Student: The target is an alpha/beta hydrolase from Paenibacillus, possibly just one domain of it, and the binder is a nanobody.

Target sequence: MVSMSSRMVEIADFPSVNLGNTRSLYVYLPPSYHVNTEKRYAVLYMHDGQHVFSADVTGESWEMHETADRLVSEGRMEEIIIVGIATVPHQRLNEYFHDNPRMHEVTDPPFAGEQYEAFIIEEVMPYMNATFRTLQGPEHTAMMGSSAGGIVTYNIGFRRPEIFGSPFS

Starting nanobody: QVQLVESGGGLVQAGDSLRLSCAASGRTSSLRVMGWFRQAPGKERERVASILLVIGLKDYADSVKGRFTISRDNAKRTLYLQMNTLKPEDTAVYYCAAYDASGKIYWGQGTQVTVSS

Backbone model:
Amino acid sequence: MVSMSSRMVEIADFPSVNLGNTRSLYVYLPPSYHVNTEKRYAVLYMHDGQHVFSADVTGESWEMHETADRLVSEGRMEEIIIVGIATVPHQRLNEYFHDNPRMHEVTDPPFAGEQYEAFIIEEVMPYMNATFRTLQGPEHTAMMGSSAGGIVTYNIGFRRPEIFGSPFS
Amino acid sequence: QVQLVESGGGLVQAGDSLRLSCAASGRTSSLRVMGWFRQAPGKERERVASILLVIGLKDYADSVKGRFTISRDNAKRTLYLQMNTLKPEDTAVYYCAAYDASGKIYWGQGTQVTVSS
């Protein structure tokens, strides 16, 4: 019997030139990925990747792999690749906010949202496109997050519609 | 900058089906989410279904799950709502809505759906 099941992959210690740090990427591959070897998939990039695919110590988790499997089986989502981008300890808020002159007066260290944006676009996305069977272009690429991750999603989505866009061209 | 035009409404009997369409035009390349809302007389407008355009992520109000299906045709820049097993309670003006990358919301003019028993 041929089993069609999703798979989770961890890419540990993924380096960043733009940010000068390392982190895990967590990759969800949809059930057909290992069976339909010619099929390519749209990609969803998610912030707070450390919480997307497993419960933390408080039991809070997106559990996106189980959610993705259910949504696909119910016809509520296409099969896609999901990339969870982990946070680096103590740097989440700095990376999730773009530079703002007023924030330099109230917080330390500096905001690195522009460098985090560059990390995703110049480092994570090229790696994913070279390593996995992705569909490329703004019509196939989305981003999501919650709380501060939602703020960085909004800022990057507004600034880079040519990267994270709409299938309506 | 974005115009949404609904069509496909009408008068039908309970148990019938209808398919609504929403054609998007103008600066549509920044649209990220689209959906259908409805407003019955004397009630607040409520979300019926929504779709994240890039990945086809769909969400439905509990009252329509299993009966209604949202979909889109990217090449035609058109959103659809297939409404099956219609009930008198589905009678409403149905509105197409879209959100762009800046968070701006666009609304269509609405199309009347009337379901008689």

Where does the nanobody sit?

Tutor: Its CDR2 lies against the target's Arg76 to Ile80 and Glu139 to Ala142. CDR1 and the framework gather around Ser166 to Phe168, while CDR3 reaches the helix bearing Tyr154 and Phe158. Numbering is sequential along each chain, and all mutations are in the nanobody. Every structure and outcome here is computed, not measured.

Student: What does S102Y do in CDR3?

Tutor: The ranking holds level. Ser102 packs against the target's Phe158 and hydrogen-bonds to Tyr154 through its backbone. Tyrosine keeps only the packing, so the ring offers no evident gain. The starting design remains the current lead.

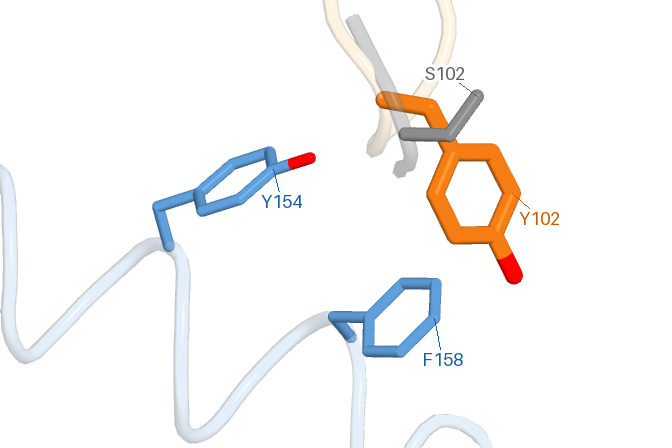
S102Y beside the target's Tyr154 and Phe158, with the old side chain gray, the new one orange and target residues blue. Throughout, dashed lines are the polar contacts of just the one model drawn; the text counts only contacts that most of the models share.

Student: How about L52N with L57W, both in CDR2?

Tutor: That variant ranks far worse and is dropped. Leu52 grazes the target's Met144 and Leu57 rests on Met77, but the variant has no reliable pose. A polar amide may suit these greasy surroundings poorly, or tryptophan may crowd them.

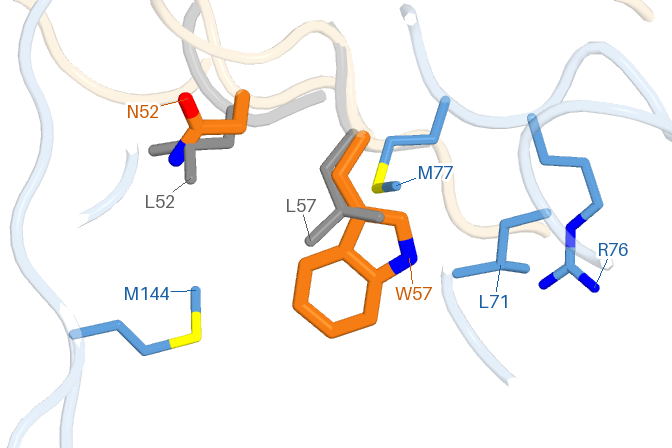
L52N and L57W with the target's Leu71, Arg76, Met77 and Met144.

Student: And S30T in CDR1 with L52F?

Tutor: The modelled interface improves, making this the current lead. Phe52 packs against the target's Ala142 and Met144, where leucine hardly reached. Thr30 has no lasting contact, whereas serine brushed Ser166. The ring plausibly fills a hydrophobic gap, though neither mutation is isolated.

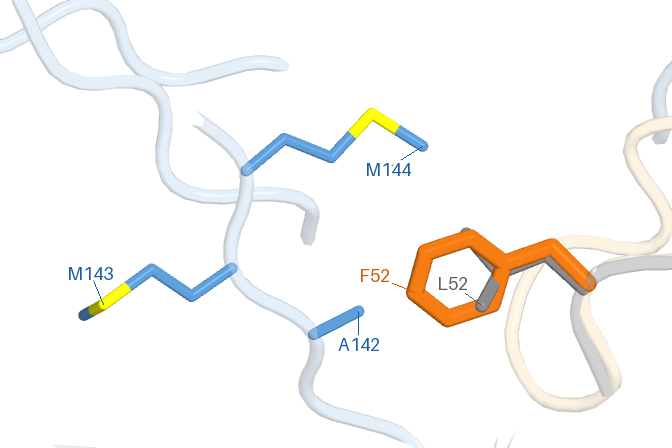
L52F by the target's Ala142, Met143 and Met144.

Student: What happens with V54L in CDR2?

Tutor: It is expected to hurt, so valine stays. Both side chains lie along the target's Glu139 to Ala142. Leucine adds Pro167, and the binder's Leu57 picks up Leu71. These gains don't explain the decline; perhaps the shorter valine fits more comfortably.

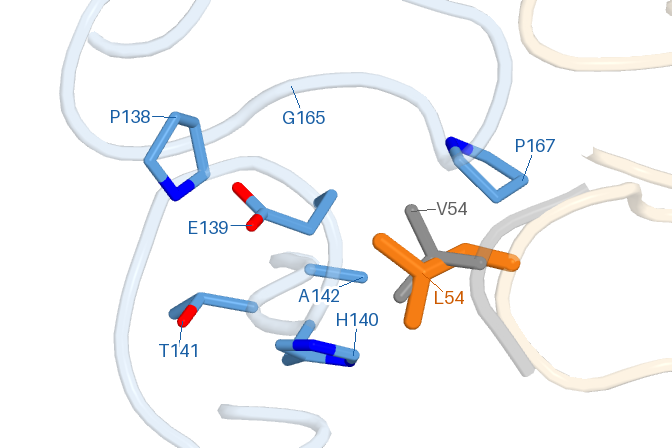
V54L amid the target's Pro138 to Ala142, Gly165 and Pro167.

Student: What about G56A, further along that loop?

Tutor: It is predicted to be tolerated, without displacing the current lead. Glycine skims the target's Arg76 to Glu78, while alanine's methyl settles on Glu78. The binder's Val54 gains Ser166 but its Ile55 loses Leu44, which may be an even trade.

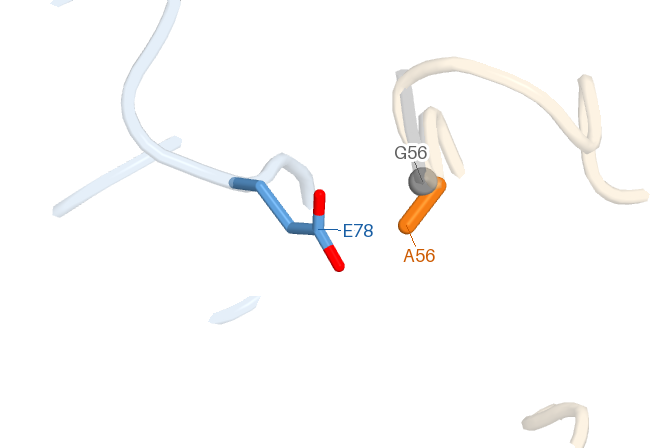
G56A next to the target's Glu78.

Student: How does F52I fare?

Tutor: It ranks about the same, and Phe52 is kept. Isoleucine gives up the packing on the target's Ala142 and only brushes Met144. That suggests the ring's extra contact matters less than it seemed.

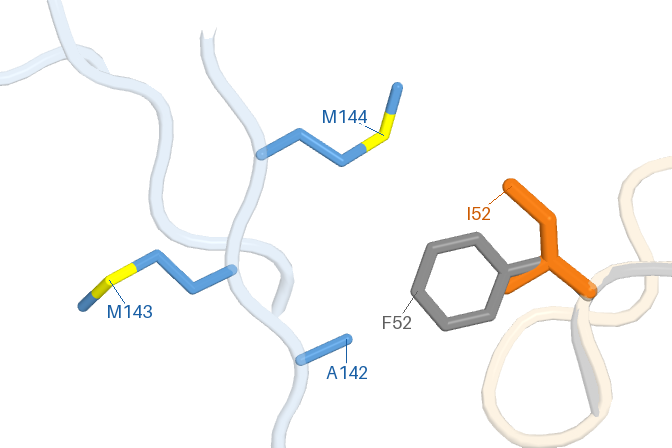
F52I facing the target's Ala142, Met143 and Met144.

Student: Suppose V54A is paired with K104R in CDR3?

Tutor: The pair is predicted to be very damaging and is discarded, with its placement uncertain. Val54 covers the target's Glu139 to Ala142, whereas Lys104 has no stable partner. Shrinking the valine is the likelier cause, but that is an inference.

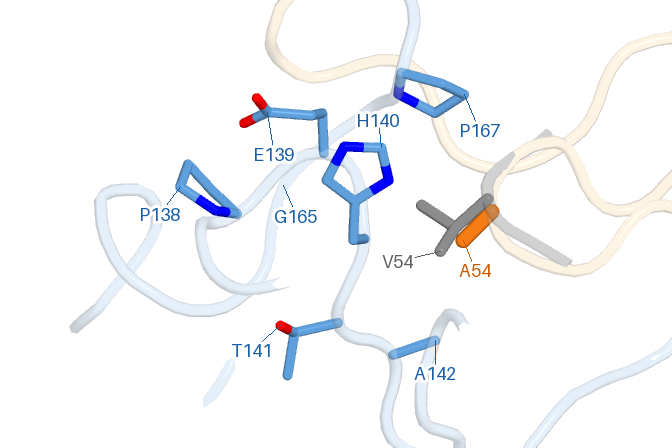
V54A with the target's Pro138 to Ala142, Gly165 and Pro167.

Student: What does K58A do in CDR2?

Tutor: It is predicted to destabilize the complex severely, so lysine stays. Lys58 pairs backbone to backbone with the target's Arg76 and also packs against it. No trustworthy pose emerges with alanine. It could still make the backbone bond, so the long side chain probably matters.

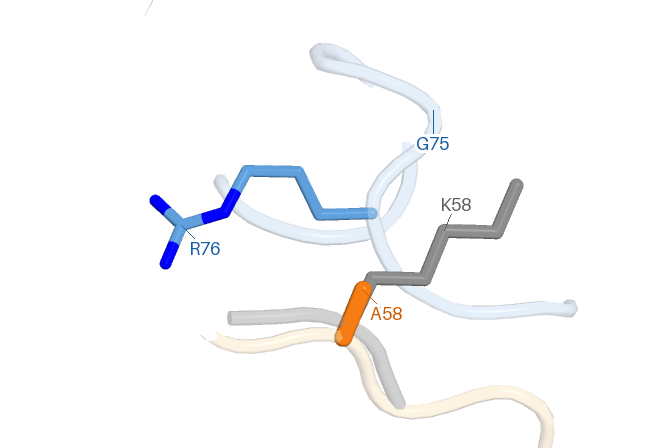
K58A near the target's Gly75 and Arg76.

Student: And L53V, V54I and I55F together in CDR2?

Tutor: The modelled interface deteriorates sharply, leaving no dependable pose, and none is kept. In the current lead, Leu53 meets the target's Pro167 and Phe168, and Val54 meets Glu139 to Ala142. Ile55 packs on Leu44 and Ile80 and shares a backbone hydrogen bond with Glu78. All stay hydrophobic, so shape is the likely problem.

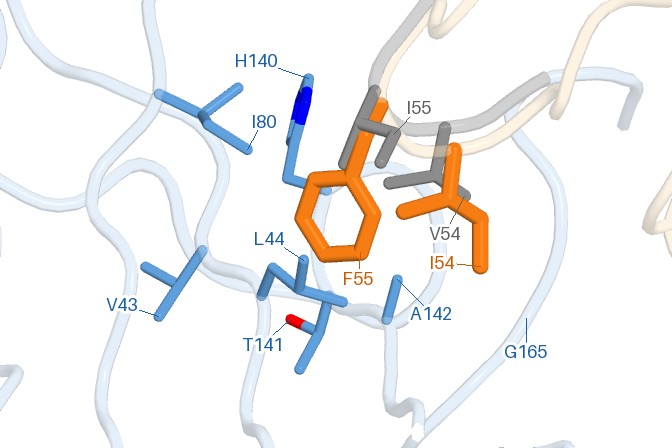
V54I and I55F laid onto the earlier design's pose, with the target's Val43, Leu44, Ile80, His140 to Ala142 and Gly165.

Student: What about I55R with L57R?

Tutor: This ranks far worse, with no settled pose, and is set aside. Ile55 and Leu57 cover the target's Leu44, Ile80 and Met77. Burying positive charges against such nonpolar side chains would presumably be costly, even with Glu78 nearby.

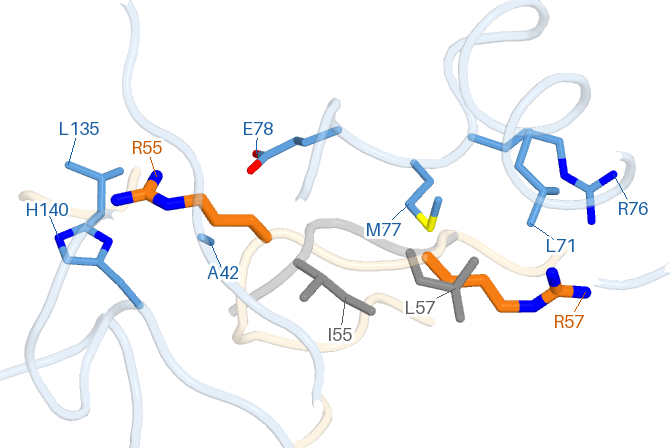
I55R and L57R laid onto the earlier design's pose, with the target's Ala42, Leu71, Arg76 to Glu78, Leu135 and His140.

Student: How do L31N, K58Q and A101Q do, one in each CDR?

Tutor: Together they are predicted to be advantageous, and they enter the current lead. Asn31 keeps leucine's backbone bond to the target's Ser166. Gln58 retains lysine's hold on Arg76 and adds hydrogen bonding there and to the backbone of Gly75. Gln101 packs on Phe158, where alanine only skimmed Tyr154 and Gly157. Elsewhere, the binder's Thr28 gains a bond to Phe168's backbone, while its Asp59 loses a salt bridge to Arg76. A neutral amide may suit that arginine better than lysine's like charge, but the credit can't be divided.

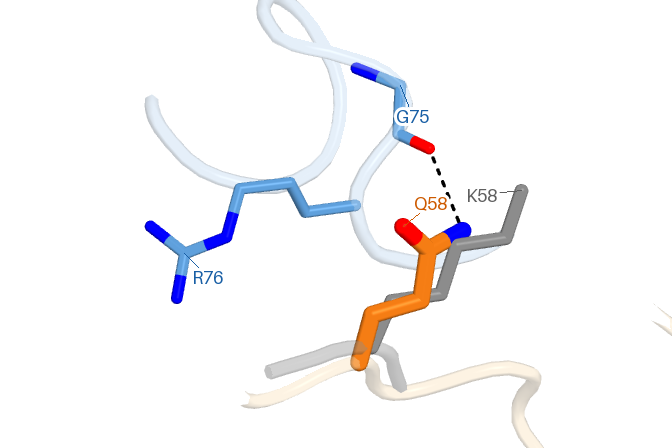
K58Q alongside the target's Gly75 and Arg76.

Student: And Y99E in CDR3?

Tutor: It ranks far better and becomes the current lead. Tyr99 has no consistent contact, but glutamate packs against the target's Tyr154 and hydrogen-bonds to it, a natural pairing of carboxylate and hydroxyl. The binder's Arg32 now bonds to Met143's backbone, and its Gln101 leaves Phe158 for Phe164 and Gly165's backbone. That wider rearrangement may contribute too.

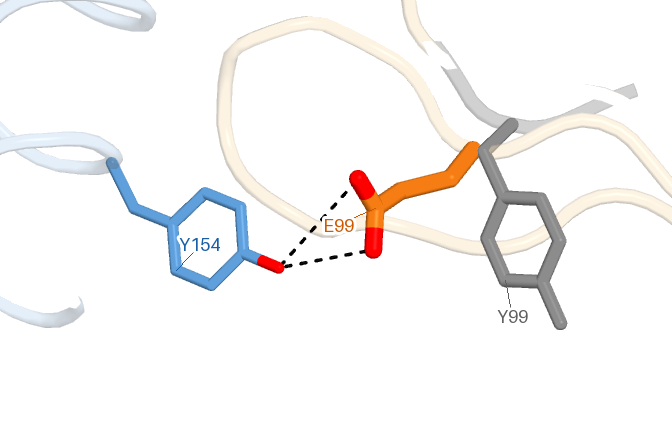
Y99E with the target's Tyr154.

Student: What does I55F do alone?

Tutor: It is expected to hurt badly, so isoleucine stays. Ile55 sits against the target's Leu44 and Ile80 with its backbone bonded to Glu78, and phenylalanine yields no convincing pose. The ring is probably too bulky, which could also account for the earlier variant containing it.

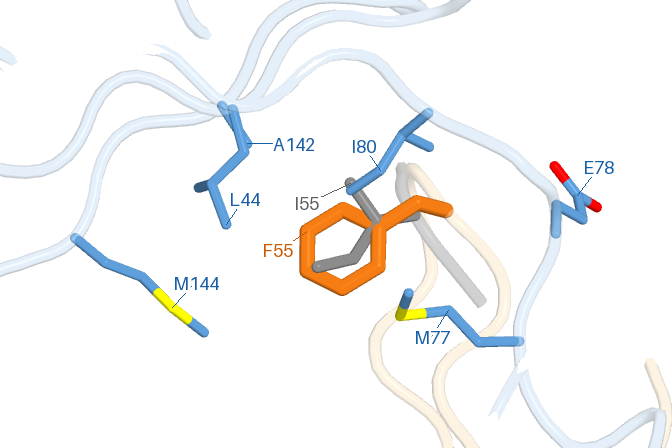
I55F among the target's Leu44, Met77, Glu78, Ile80, Ala142 and Met144.

Student: How about R32F in CDR1, with Q101T and G103I in CDR3?

Tutor: The modelled interface deteriorates greatly, its pose is unclear, and the variant is dropped. Arg32 and Gln101 bond to the target's backbone at Met143 and Gly165, while Gly103 just grazes Tyr154. Phenylalanine cannot make that bond, threonine may fall short, and isoleucine adds bulk. Any could be responsible.

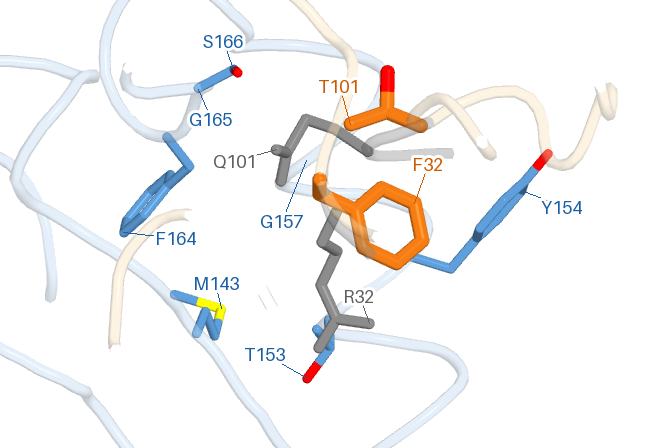
Q101T and R32F with the target's Met143, Thr153, Tyr154, Gly157 and Phe164 to Ser166.

Student: And R32S, F52L and E99D?

Tutor: They rank far worse, without a credible pose, so the current lead stands. Serine and aspartate may be too short to reach the target's Met143 and Tyr154 as Arg32 and Glu99 do. Leucine may lose Phe52's packing on Ala142 and Met144, though isoleucine was tolerated there.

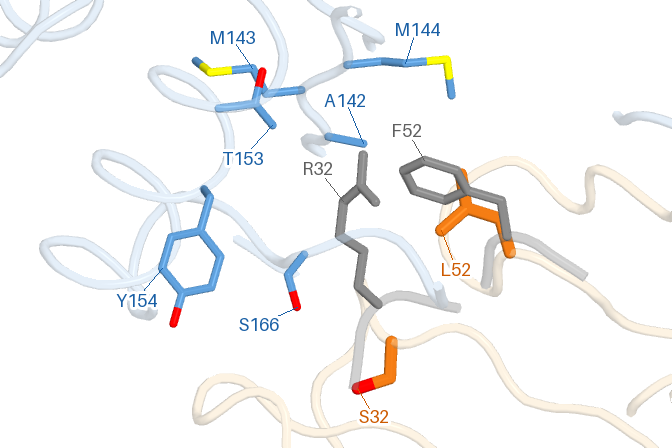
F52L and R32S with the target's Ala142 to Met144, Thr153, Tyr154 and Ser166.

Student: What does L57W do alone?

Tutor: The ranking is essentially unchanged, and leucine is retained. Tryptophan keeps leucine's contacts with the target's Leu71 and Met77 and extends to Met64 and Met144, so there seems to be room. This casts suspicion on L52N in the earlier pairing, although the surrounding design now differs.

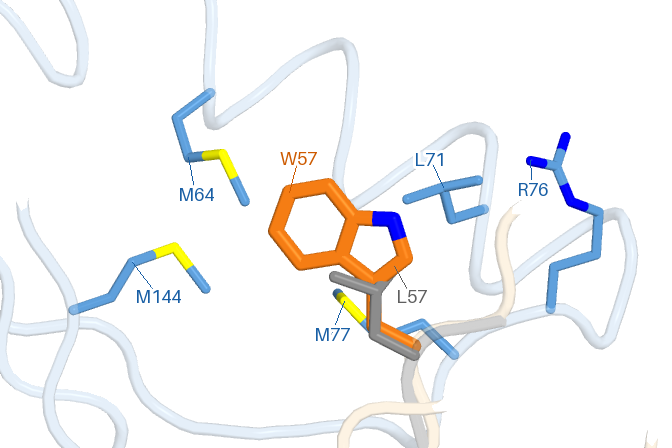
L57W among the target's Met64, Leu71, Arg76, Met77 and Met144.

Student: What about T28S in CDR1 with L57I?

Tutor: The pair is predicted to destabilize the complex heavily and is not kept; its pose is unresolved. Thr28 hydrogen-bonds to the target's Ser166 and Phe168 and packs on the latter, while Leu57 rests on Leu71 and Met77. Losing threonine's methyl or moving leucine's branch toward the backbone could spoil the fit.

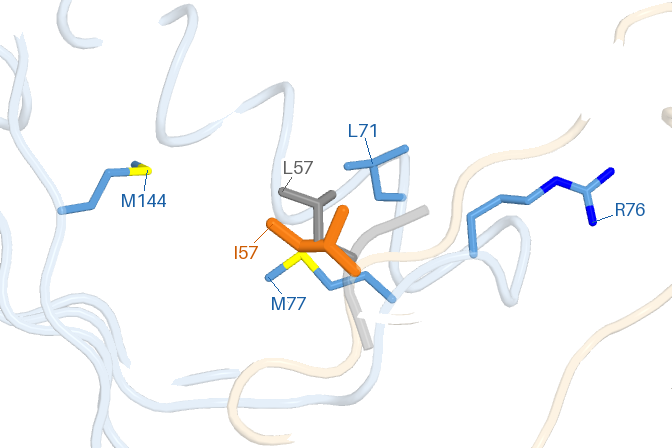
L57I by the target's Leu71, Arg76, Met77 and Met144.

Student: Which design comes out best overall?

Tutor: The one carrying S30T, L31N, L52F, K58Q, Y99E and A101Q. It ranks far better than the start, with a confidently predicted interface that again includes the salt bridge from its Asp59 to the target's Arg76.

Final nanobody: QVQLVESGGGLVQAGDSLRLSCAASGRTSTNRVMGWFRQAPGKERERVASIFLVIGLQDYADSVKGRFTISRDNAKRTLYLQMNTLKPEDTAVYYCAAEDQSGKIYWGQGTQVTVSS

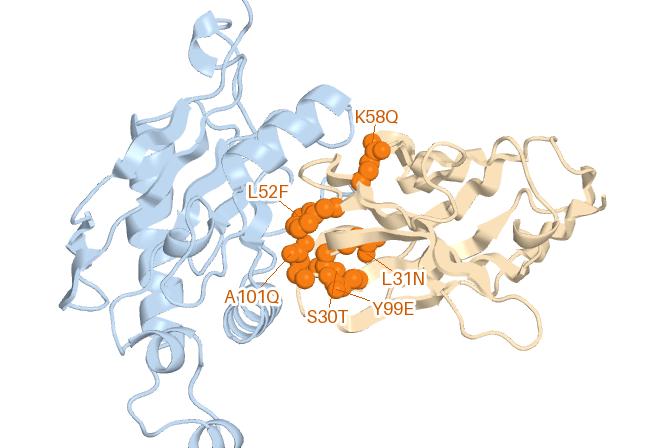
The whole final complex, with the target pale blue, the binder pale orange and side chains that differ from the start as orange spheres.

Student: So what does this target want from a binder?

Tutor: The predictions favor a well-fitted hydrophobic CDR2. Val54 lies along the target's Glu139 to Ala142, Ile55 meets Leu44 and Ile80, and Leu53 joins Thr28 and the framework around Phe168. Binder positions 52 and 57 allow more latitude, taking phenylalanine or isoleucine and leucine or tryptophan, respectively.

Around that core, they favor polar side chains with reach: Gln58 by the target's Gly75 and Arg76, Arg32 and Gln101 at exposed backbone, and above all Glu99 at Tyr154, the only mutation predicted to help on its own.

They argue against leucine at 54, phenylalanine at 55 and alanine at 58. Less certainly, since these come in combinations, they disfavor charged or polar residues in the hydrophobic core and shorter side chains at the hydrogen-bonding positions. Extra contact alone is not expected to strengthen binding.